Interviewer: What surface does the binder cover on Gp24, the structural cement protein from Campylobacter?

Designer: It covers a patch of strands and loops, where hydrophobic side chains lie among polar residues and exposed backbone. The binder is a helical miniprotein of 80 residues. All structures and binding effects here come from computation, not experiment.

Interviewer: Here is the target sequence: MFQTKSYSKQALGVPGEIAKAFHNNCNTEPGYTVDEHVIPGCFVQLKTTNKNNETTVTEVIGATGQAITGIILGVCTNDHYVSSCGADAQHIYPKNDNISYLNDGAIFIENDGQIAKKGQYVFLKNDNGKIAFDDNSTKADHTYTGFRVLIGHDTADDGIICITTALGYITKTA

And the starting binder: HHHRALRRILRALRRQLAPAGDDEEIFEKLEKYADDEDFQEEMEKVYDEAVEKYKDLDIKGVKKILKALYKKYKEWKKNH

Backbone model:
């Protein structure tokens, strides 16, 4: 298996991998996919509750590439998918599948080619779900995810960052 | 069974509103009854309606959803 990622920016982890080294306690919840936009390492949003469907788990849709129409539940983990393609392979969960999402703790995600600094608030753009980072806790046309950057990425190229729910009251830093 | 989305909805709303500050007392009130099956059903219906109504889930939209839930909580509490 050949690595295609730059060795100079050694990956901290894989998107959707829980970062237990930085948070001893984490909480994950089950979700049931009702679209084809759920990706490990990407946010999931709550779909409107279906009163006549299977009701034992929360119905979720992905945030990636689509409008934010529900509350942000957390980040889809990669622990329900058997990878046959190595670290660079990423699978989109099919509709009507069981997933796990992290709603308390720390997790690795992609930075989407953006600079991210420790302490920044993690947002999703309302009309397309694109991730954004900002020093301020409000951002026009964006939804705050409830996550903050724990380990950032200092350049505007592709990298892996760590985000967390545990920095809720941190002082803003440069 | 009744492992309902209400607790997950409340947890997510709390996180999204945490920087804005003052809603913790409301969350504590709503969570007090979060295991009551009738309360869960009523709150989830209100949530579904609010999400459809407000559509934008920026901090203002999330606050409106919380306000709708709190209004229903007050009505529910008077009758229960």
């Amino acid at each position: 298996m050949f690595q295609t990622k730059s060795y100079s920016k050694q990956a901290l982890g894989v998107p959707g991998e829980i970062a237990k080294a930085f948070h001893n306690n984490c909480n994950t919840e089950p979700g049931y996919t009702v679209d084809e936009h759920v990706i490990p390492g990407c946010f999931v949003q709550l779909k409107t509750t279906n009163k006549n469907n299977e009701t034992t788990v929360t119905e979720v849709i992905g945030a990636t590439g689509q409008a934010i129409t529900g509350i942000i539940l957390g980040v889809c983990t990669n622990d329900h998918y058997v990878s046959s393609c190595g670290a660079d392979a990423q699978h989109i969960y099919p509709k009507n599948d069981n997933i796990s999402y992290l709603n308390d703790g720390a997790i690795f995600i992609e930075n989407d080619g953006q600079i991210a600094k420790k302490g920044q608030y993690v947002f999703l753009k309302n009309d397309n779900g694109k991730i954004a980072f900002d020093d301020n806790s409000t951002k026009a046309d964006h939804t705050y995810t409830g996550f903050r950057v724990l380990i950032g990425h200092d350049t505007a190229d592709d990298g892996i960052i760590c985000i967390t729910t545990a920095l809720g009251y941190i002082t803003k830093t440069a | 069974h009744h492992h309902r989305a209400l607790r997950r909805i409340l947890r997510a709303l709390r996180r999204q509103l945490a920087p804005a500050g003052d809603d913790e007392e409301i969350f504590e009130k709503l969570e007090k009854y979060a295991d009551d099956e009738d309360f869960q059903e009523e709150m989830e219906k209100v949530y579904d309606e609010a999400v459809e109504k407000y559509k934008d889930l920026d901090i203002k939209g999330v606050k409106k959803i919380l306000k709708a839930l709190y209004k229903k909580y007050k009505e529910w509490k008077k009758n229960h």

How do they meet?

Designer: The binder's Ile9, Ala12, Leu13 and Tyr47 gather around the target's Ile71. Its Arg15 and Gln16 hydrogen-bond to target backbone, while Pro19 and Leu57 make further nonpolar contacts.

Interviewer: What do Q16I and L57M do to the binder?

Designer: Computed binding stays about level, so neither is kept. Gln16's hydrogen bonds to the backbone of target Ile72 and Tyr144 give way to nonpolar contact with Ile71 and Tyr144. In its loop, Met57 keeps target Gly70 and reaches Ile71, but loses Ile68, Thr69 and the backbone bond to Thr143. Gains and losses may cancel.

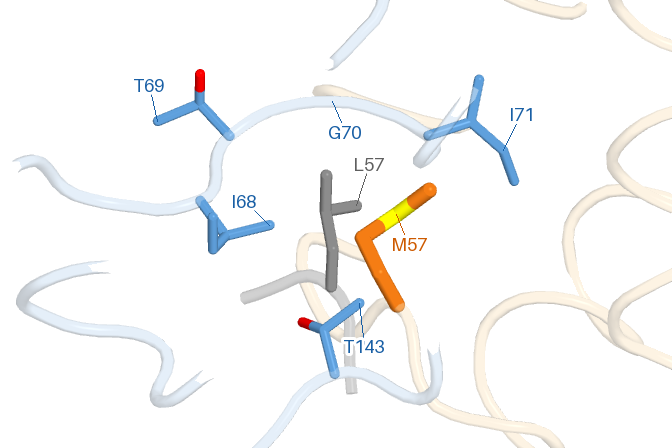
L57M beside target Ile68, Gly70, Ile71 and Thr143, with the old side chain gray, the new one orange and target residues blue. In every panel, a dashed line is a polar contact in that particular model; only those that persist from model to model count as bonds in the text.

Interviewer: And R4H with Q16P?

Designer: That mutant is a poorer predicted binder than the start, and cannot be placed reliably. Binder Arg4 has no stable contact to lose. Proline, however, removes Gln16's hydrogen bonds and tends to disrupt helices, making it the likelier cause.

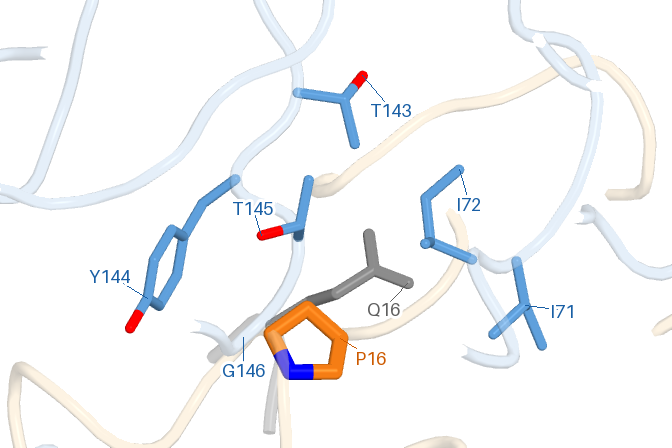
Q16P near target Ile72 and Tyr144.

Interviewer: What about A12M and K55F?

Designer: They are predicted to weaken binding, and the docking becomes uncertain. Binder Ala12 sits against target Ile71, where methionine may not fit. Lys55 has no lasting target contact, though its replacement could also contribute.

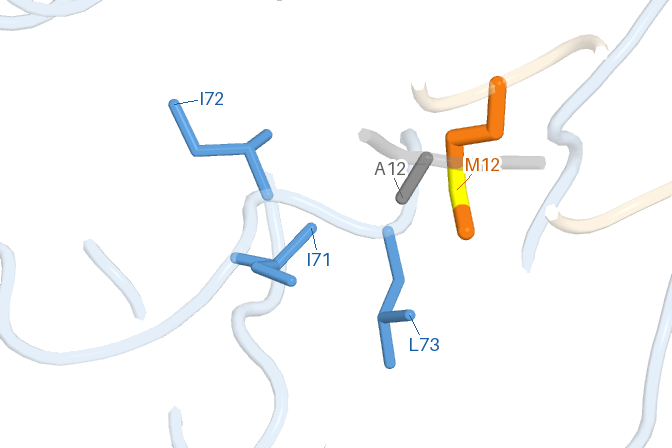
A12M with target Ile71, Ile72 and Leu73.

Interviewer: How does I9D fare alongside E52N?

Designer: Computed binding goes down, with no dependable arrangement. Ile9, in the binder's first helix, rests on target Leu46 and Ile71, and burying a charged aspartate there would probably be costly. Binder Glu52 makes no steady contact.

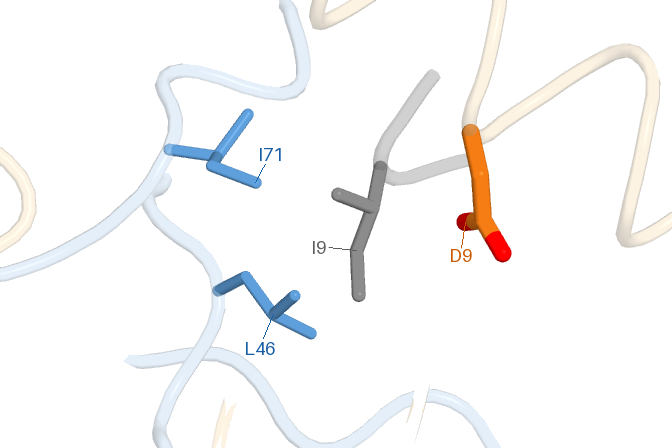
I9D next to target Leu46 and Ile71.

Interviewer: Suppose the replacements are D48L and K55I.

Designer: The modelled interaction gets weaker, and its geometry is unclear. Asp48, in the binder's third helix, touches target Thr48 and forms a salt bridge with target Lys51. Leucine cannot pair with that charge, which may explain the decline, but K55I is not separated out.

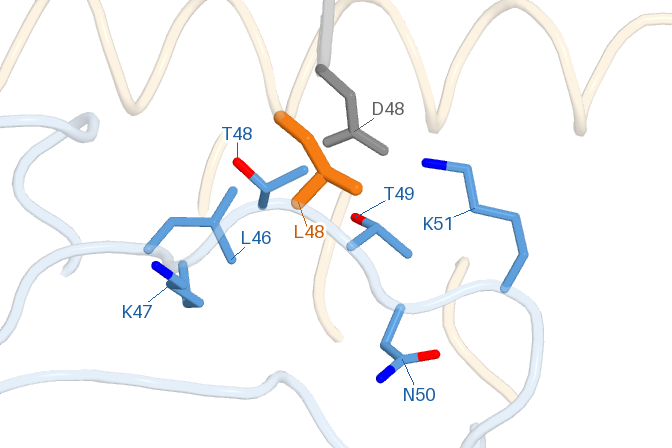
D48L, overlaid on the earlier design's pose, near target Thr48 and Lys51.

Interviewer: What happens with A5H and L57Y?

Designer: They are predicted to impair binding and leave the placement in doubt. Binder Ala5 only grazes target Thr49, while Leu57 lies along target Ile68, Thr69 and Gly70. Either new ring could be too bulky.

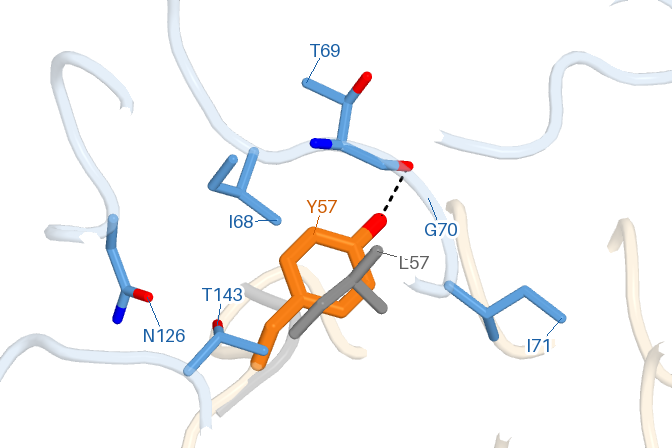
L57Y beside target Ile68, Thr69, Gly70 and Thr143.

Interviewer: And L6I with V62Q?

Designer: Predicted binding is essentially unchanged, so the start remains the best design so far. The binder shifts, but position 6 has no steady contact before or after, and Gln62 merely brushes target Thr143.

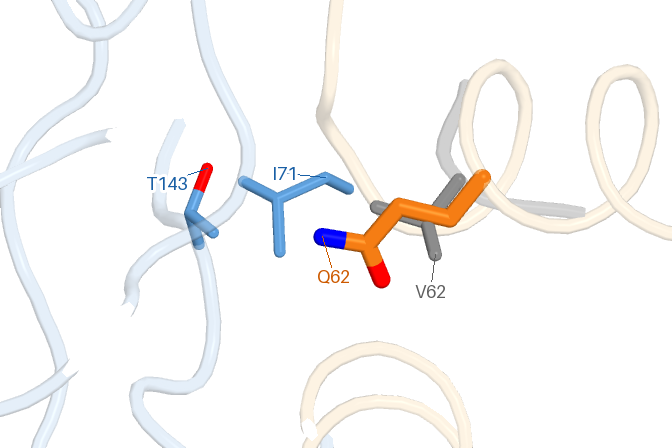
V62Q near target Ile71 and Thr143.

Interviewer: What does Y47W do alone?

Designer: It makes a poorer predicted binder, with no trustworthy placement. Tyr47, in the binder's third helix, lies against target Leu46 and Ile71 and hydrogen-bonds to the Ile71 backbone. Tryptophan is larger and lacks the hydroxyl, so it probably cannot reproduce that fit.

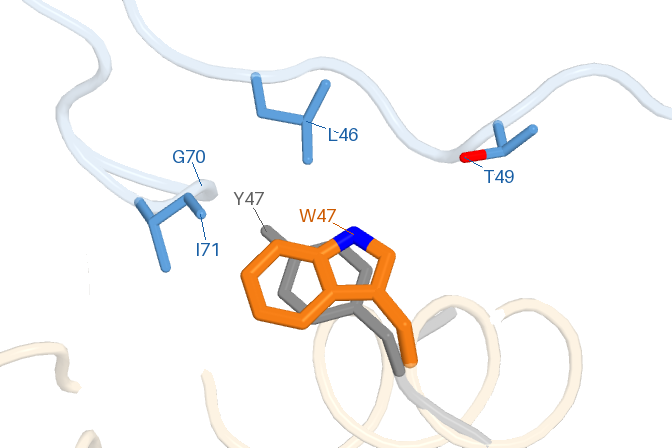
Y47W, superimposed on the earlier design's pose, by target Leu46 and Ile71.

Interviewer: How about I9F and D58N?

Designer: Computed binding falls, and the docking is unresolved. Phenylalanine keeps binder position 9 hydrophobic, but may be the wrong shape for target Leu46 and Ile71. Binder Asp58 only skims target Asn126, His142 and Thr143, though its replacement may share the blame.

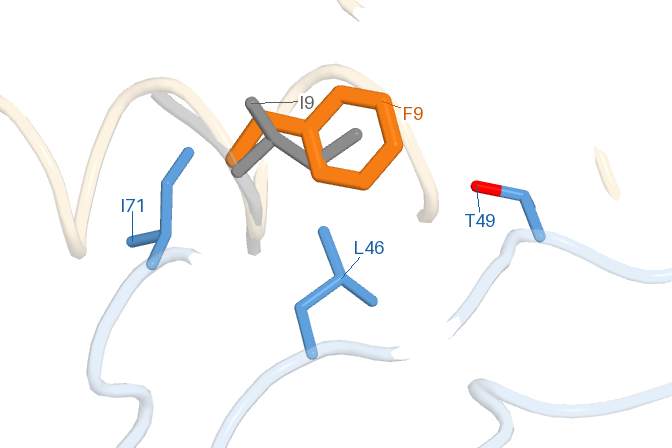
I9F facing target Leu46, Thr49 and Ile71.

Interviewer: What follows from R15N with Q16V?

Designer: The pair is predicted to weaken binding, with no reliable complex. Binder Arg15 hydrogen-bonds to the backbone of target Asn103 and lies against Gly146 and Thr165, a reach asparagine probably lacks. Valine also forfeits Gln16's hydrogen bonds, although the Q16I mutant tolerates that loss.

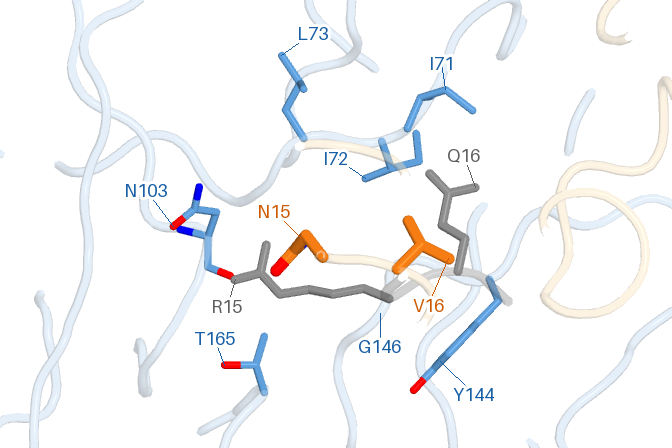
R15N and Q16V among target Ile72, Asn103, Tyr144, Gly146 and Thr165.

Interviewer: And H1S with R8N?

Designer: This mutant is a better predicted binder and becomes the best design so far. Binder Arg8's salt bridge to target Glu29 and hydrogen bond to Thr58 give way to an Asn8 hydrogen bond with Glu29. Ser1 now grazes target Thr56. The binder shifts, bringing its His2 to target Lys51 and Thr56 and its Tyr54 to Gly70, while its Ala12 and Tyr47 lose nonpolar contacts. The shorter side chain at position 8 may permit this reseating, but neither replacement is isolated.

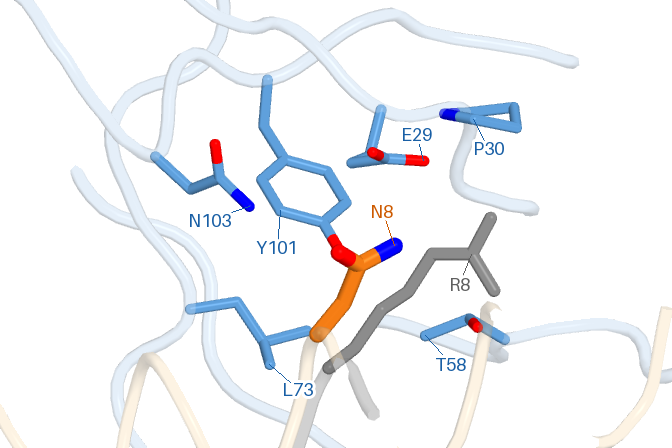
R8N with target Glu29, Thr58 and Tyr101.

Interviewer: From that design, what do A5E and L13D do?

Designer: The modelled interaction gets much weaker, and the binder's position becomes uncertain. Its Ala5 sits against target Thr56, and its Leu13 against Ile71. Both become acidic, and a charge against hydrophobic Ile71 looks especially unfavorable.

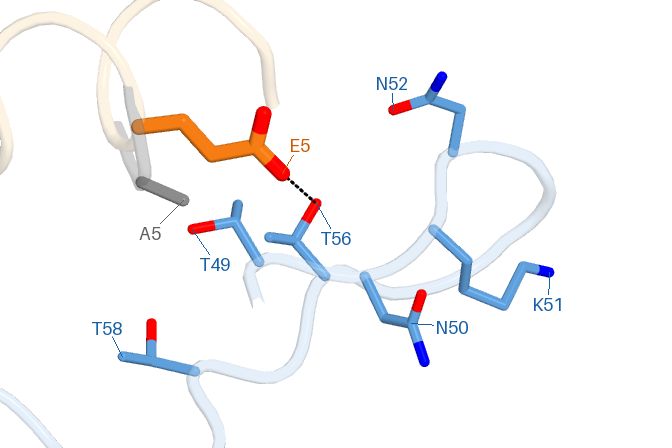
A5E near target Thr49, Thr56 and Thr58.

Interviewer: What about R14Q and Q16L?

Designer: Computed binding drops sharply, with no credible placement. Binder Arg14 leans on target Tyr169, which glutamine may not reach, and leucine cannot make Gln16's hydrogen bonds. Since the Q16I mutant holds level, those bonds alone may not explain the drop.

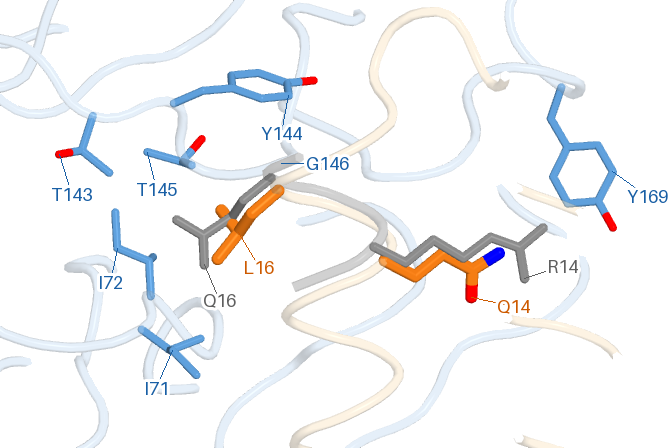
Q16L and R14Q with target Ile72, Tyr144 and Tyr169.

Interviewer: And P19Q with E24R?

Designer: They are predicted to impair binding. Binder Pro19 nestles against target Tyr121, Ser137 and Tyr144, whereas glutamine loses Tyr144. Arg24 gives up Glu24's faint contact with target Lys172. The binder also moves, taking its His2 off target Lys51 and its Tyr54 off Gly70 and Ile71. Proline's ring may suit the tyrosines better.

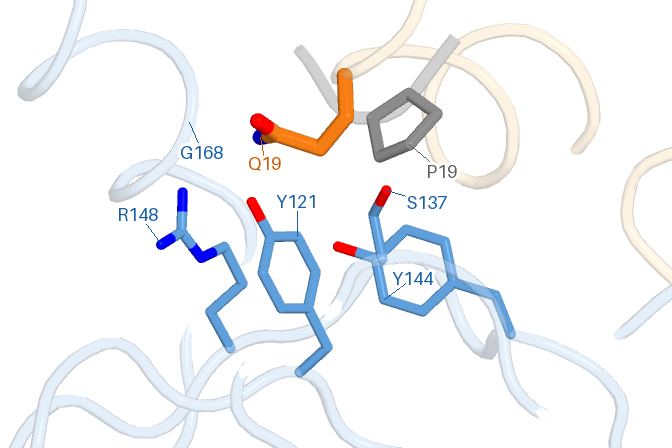
P19Q beside target Tyr121, Ser137 and Tyr144.

Interviewer: How do H2S and E41K fare?

Designer: Computed binding goes up, and both are carried forward. Binder Ser2 gives up His2's hold on target Lys51 and Thr56, only brushing Thr55 and Thr56. Position 41 has no steady contact either way. The binder shifts so that its Asn8 hydrogen-bonds to target Thr58 and Tyr101 instead of Glu29, and its Ala12 regains Ile71, while its Tyr54 loses contact. The benefit may come from this new seating.

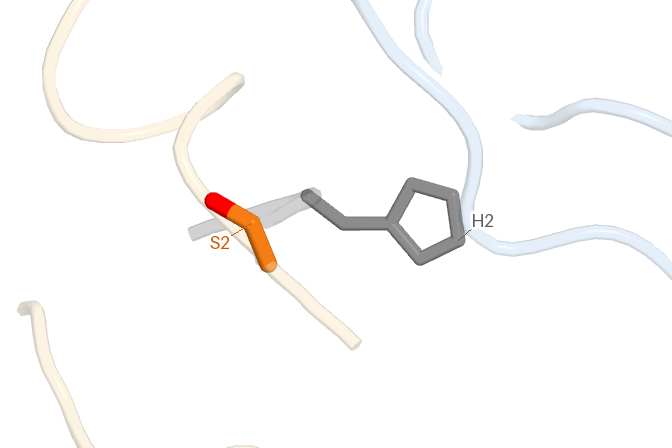
H2S, with the old binder overlaid on the new pose and no target residue near enough to draw.

Interviewer: What does A5V do by itself?

Designer: It is predicted to strengthen binding, and it is kept. Binder Ala5 lightly touches target Thr49 and Thr58, and valine lightly touches Thr55, Val57 and Thr58. A small hydrophobic branch may fill this space better, though such faint contacts explain little.

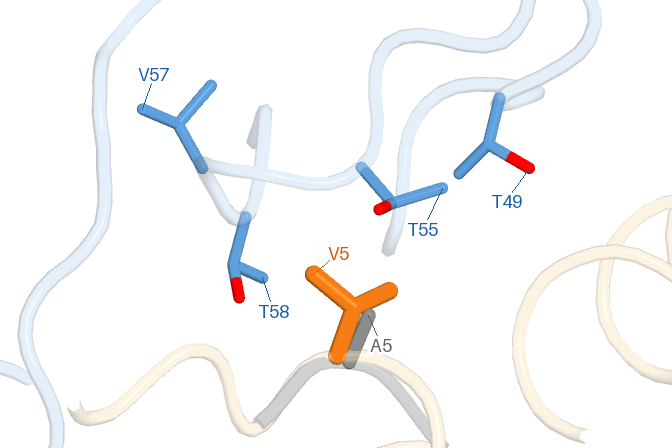
A5V among target Thr49, Thr55, Val57 and Thr58.

Interviewer: And H3T with R4K?

Designer: The modelled interaction is about as strong as before, and neither is adopted. The binder loses His3's contact with target Thr56 and Arg4's salt bridge to Glu29, which suggests that both are dispensable.

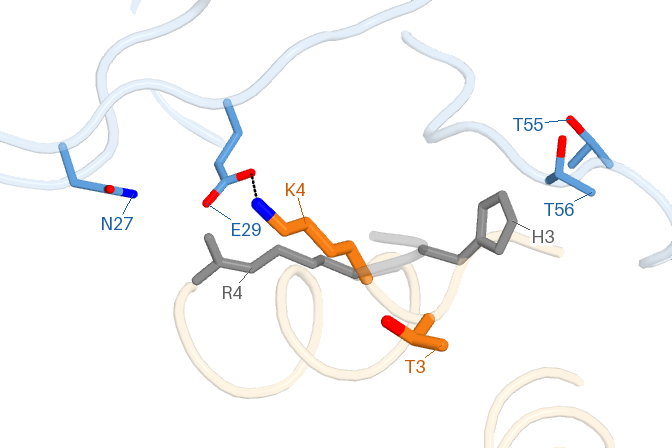
H3T and R4K near target Glu29 and Thr56.

Interviewer: What comes of D23H and D58T?

Designer: They are predicted to improve binding, and both stay. Binder position 23 has no steady contact before or after. Asp58 only skims target His142 and Thr143, whereas Thr58 settles against Asp141, and binder Leu57 gains target Ile68 and Ile71. Removing a negative charge near Asp141 may help, but the D58N mutant, which also carries I9F, does not confirm that.

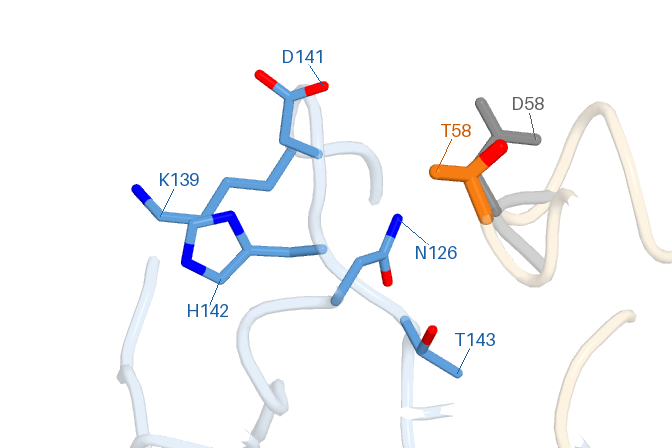
D58T by target Asp141, His142 and Thr143.

Interviewer: Which design is best overall?

Designer: The one carrying H1S, H2S, A5V, R8N, D23H, E41K and D58T. It is a far better predicted binder than the start, with a confidently modelled interface.

Its sequence is: SSHRVLRNILRALRRQLAPAGDHEEIFEKLEKYADDEDFQKEMEKVYDEAVEKYKDLTIKGVKKILKALYKKYKEWKKNH

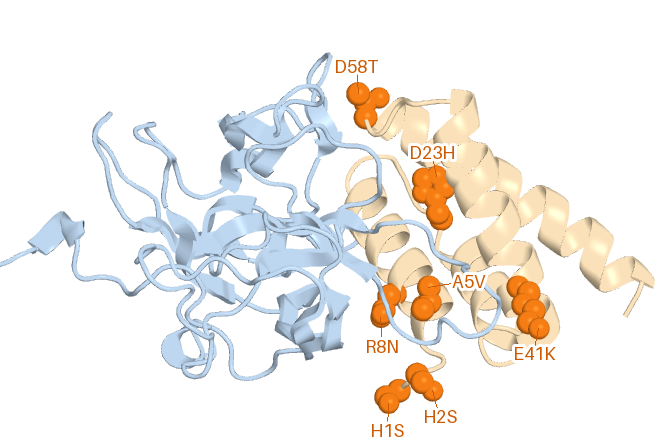
The final complex, with the target pale blue, the binder pale orange and side chains that differ from the start as orange spheres.

Interviewer: So what does this target want from a binder?

Designer: The predictions favor a close hydrophobic fit around target Leu46 and Ile71, supplied by binder Ile9, Ala12, Tyr47 and Leu57. Around that core, they favor side chains that hydrogen-bond to target backbone: the long Arg15 reaches Ile72, Leu73, Asn103 and Thr145, and Gln16 reaches Ile72 and Tyr144. Binder Pro19 suits the target's Tyr121 and Tyr144, and Arg11 pairs with target Asp104.

At the edges they favor compact residues: binder Val5 against target Thr58, Asn8 bonding to target Thr58 and Tyr101, and the binder's own Thr58 against target Asp141. They disfavor acidic residues or extra bulk facing Ile71, and proline at binder position 16. Only Val5 and the preference for tyrosine over tryptophan at position 47 rest on single replacements, so the rest is inferred from pairs and modelled contacts.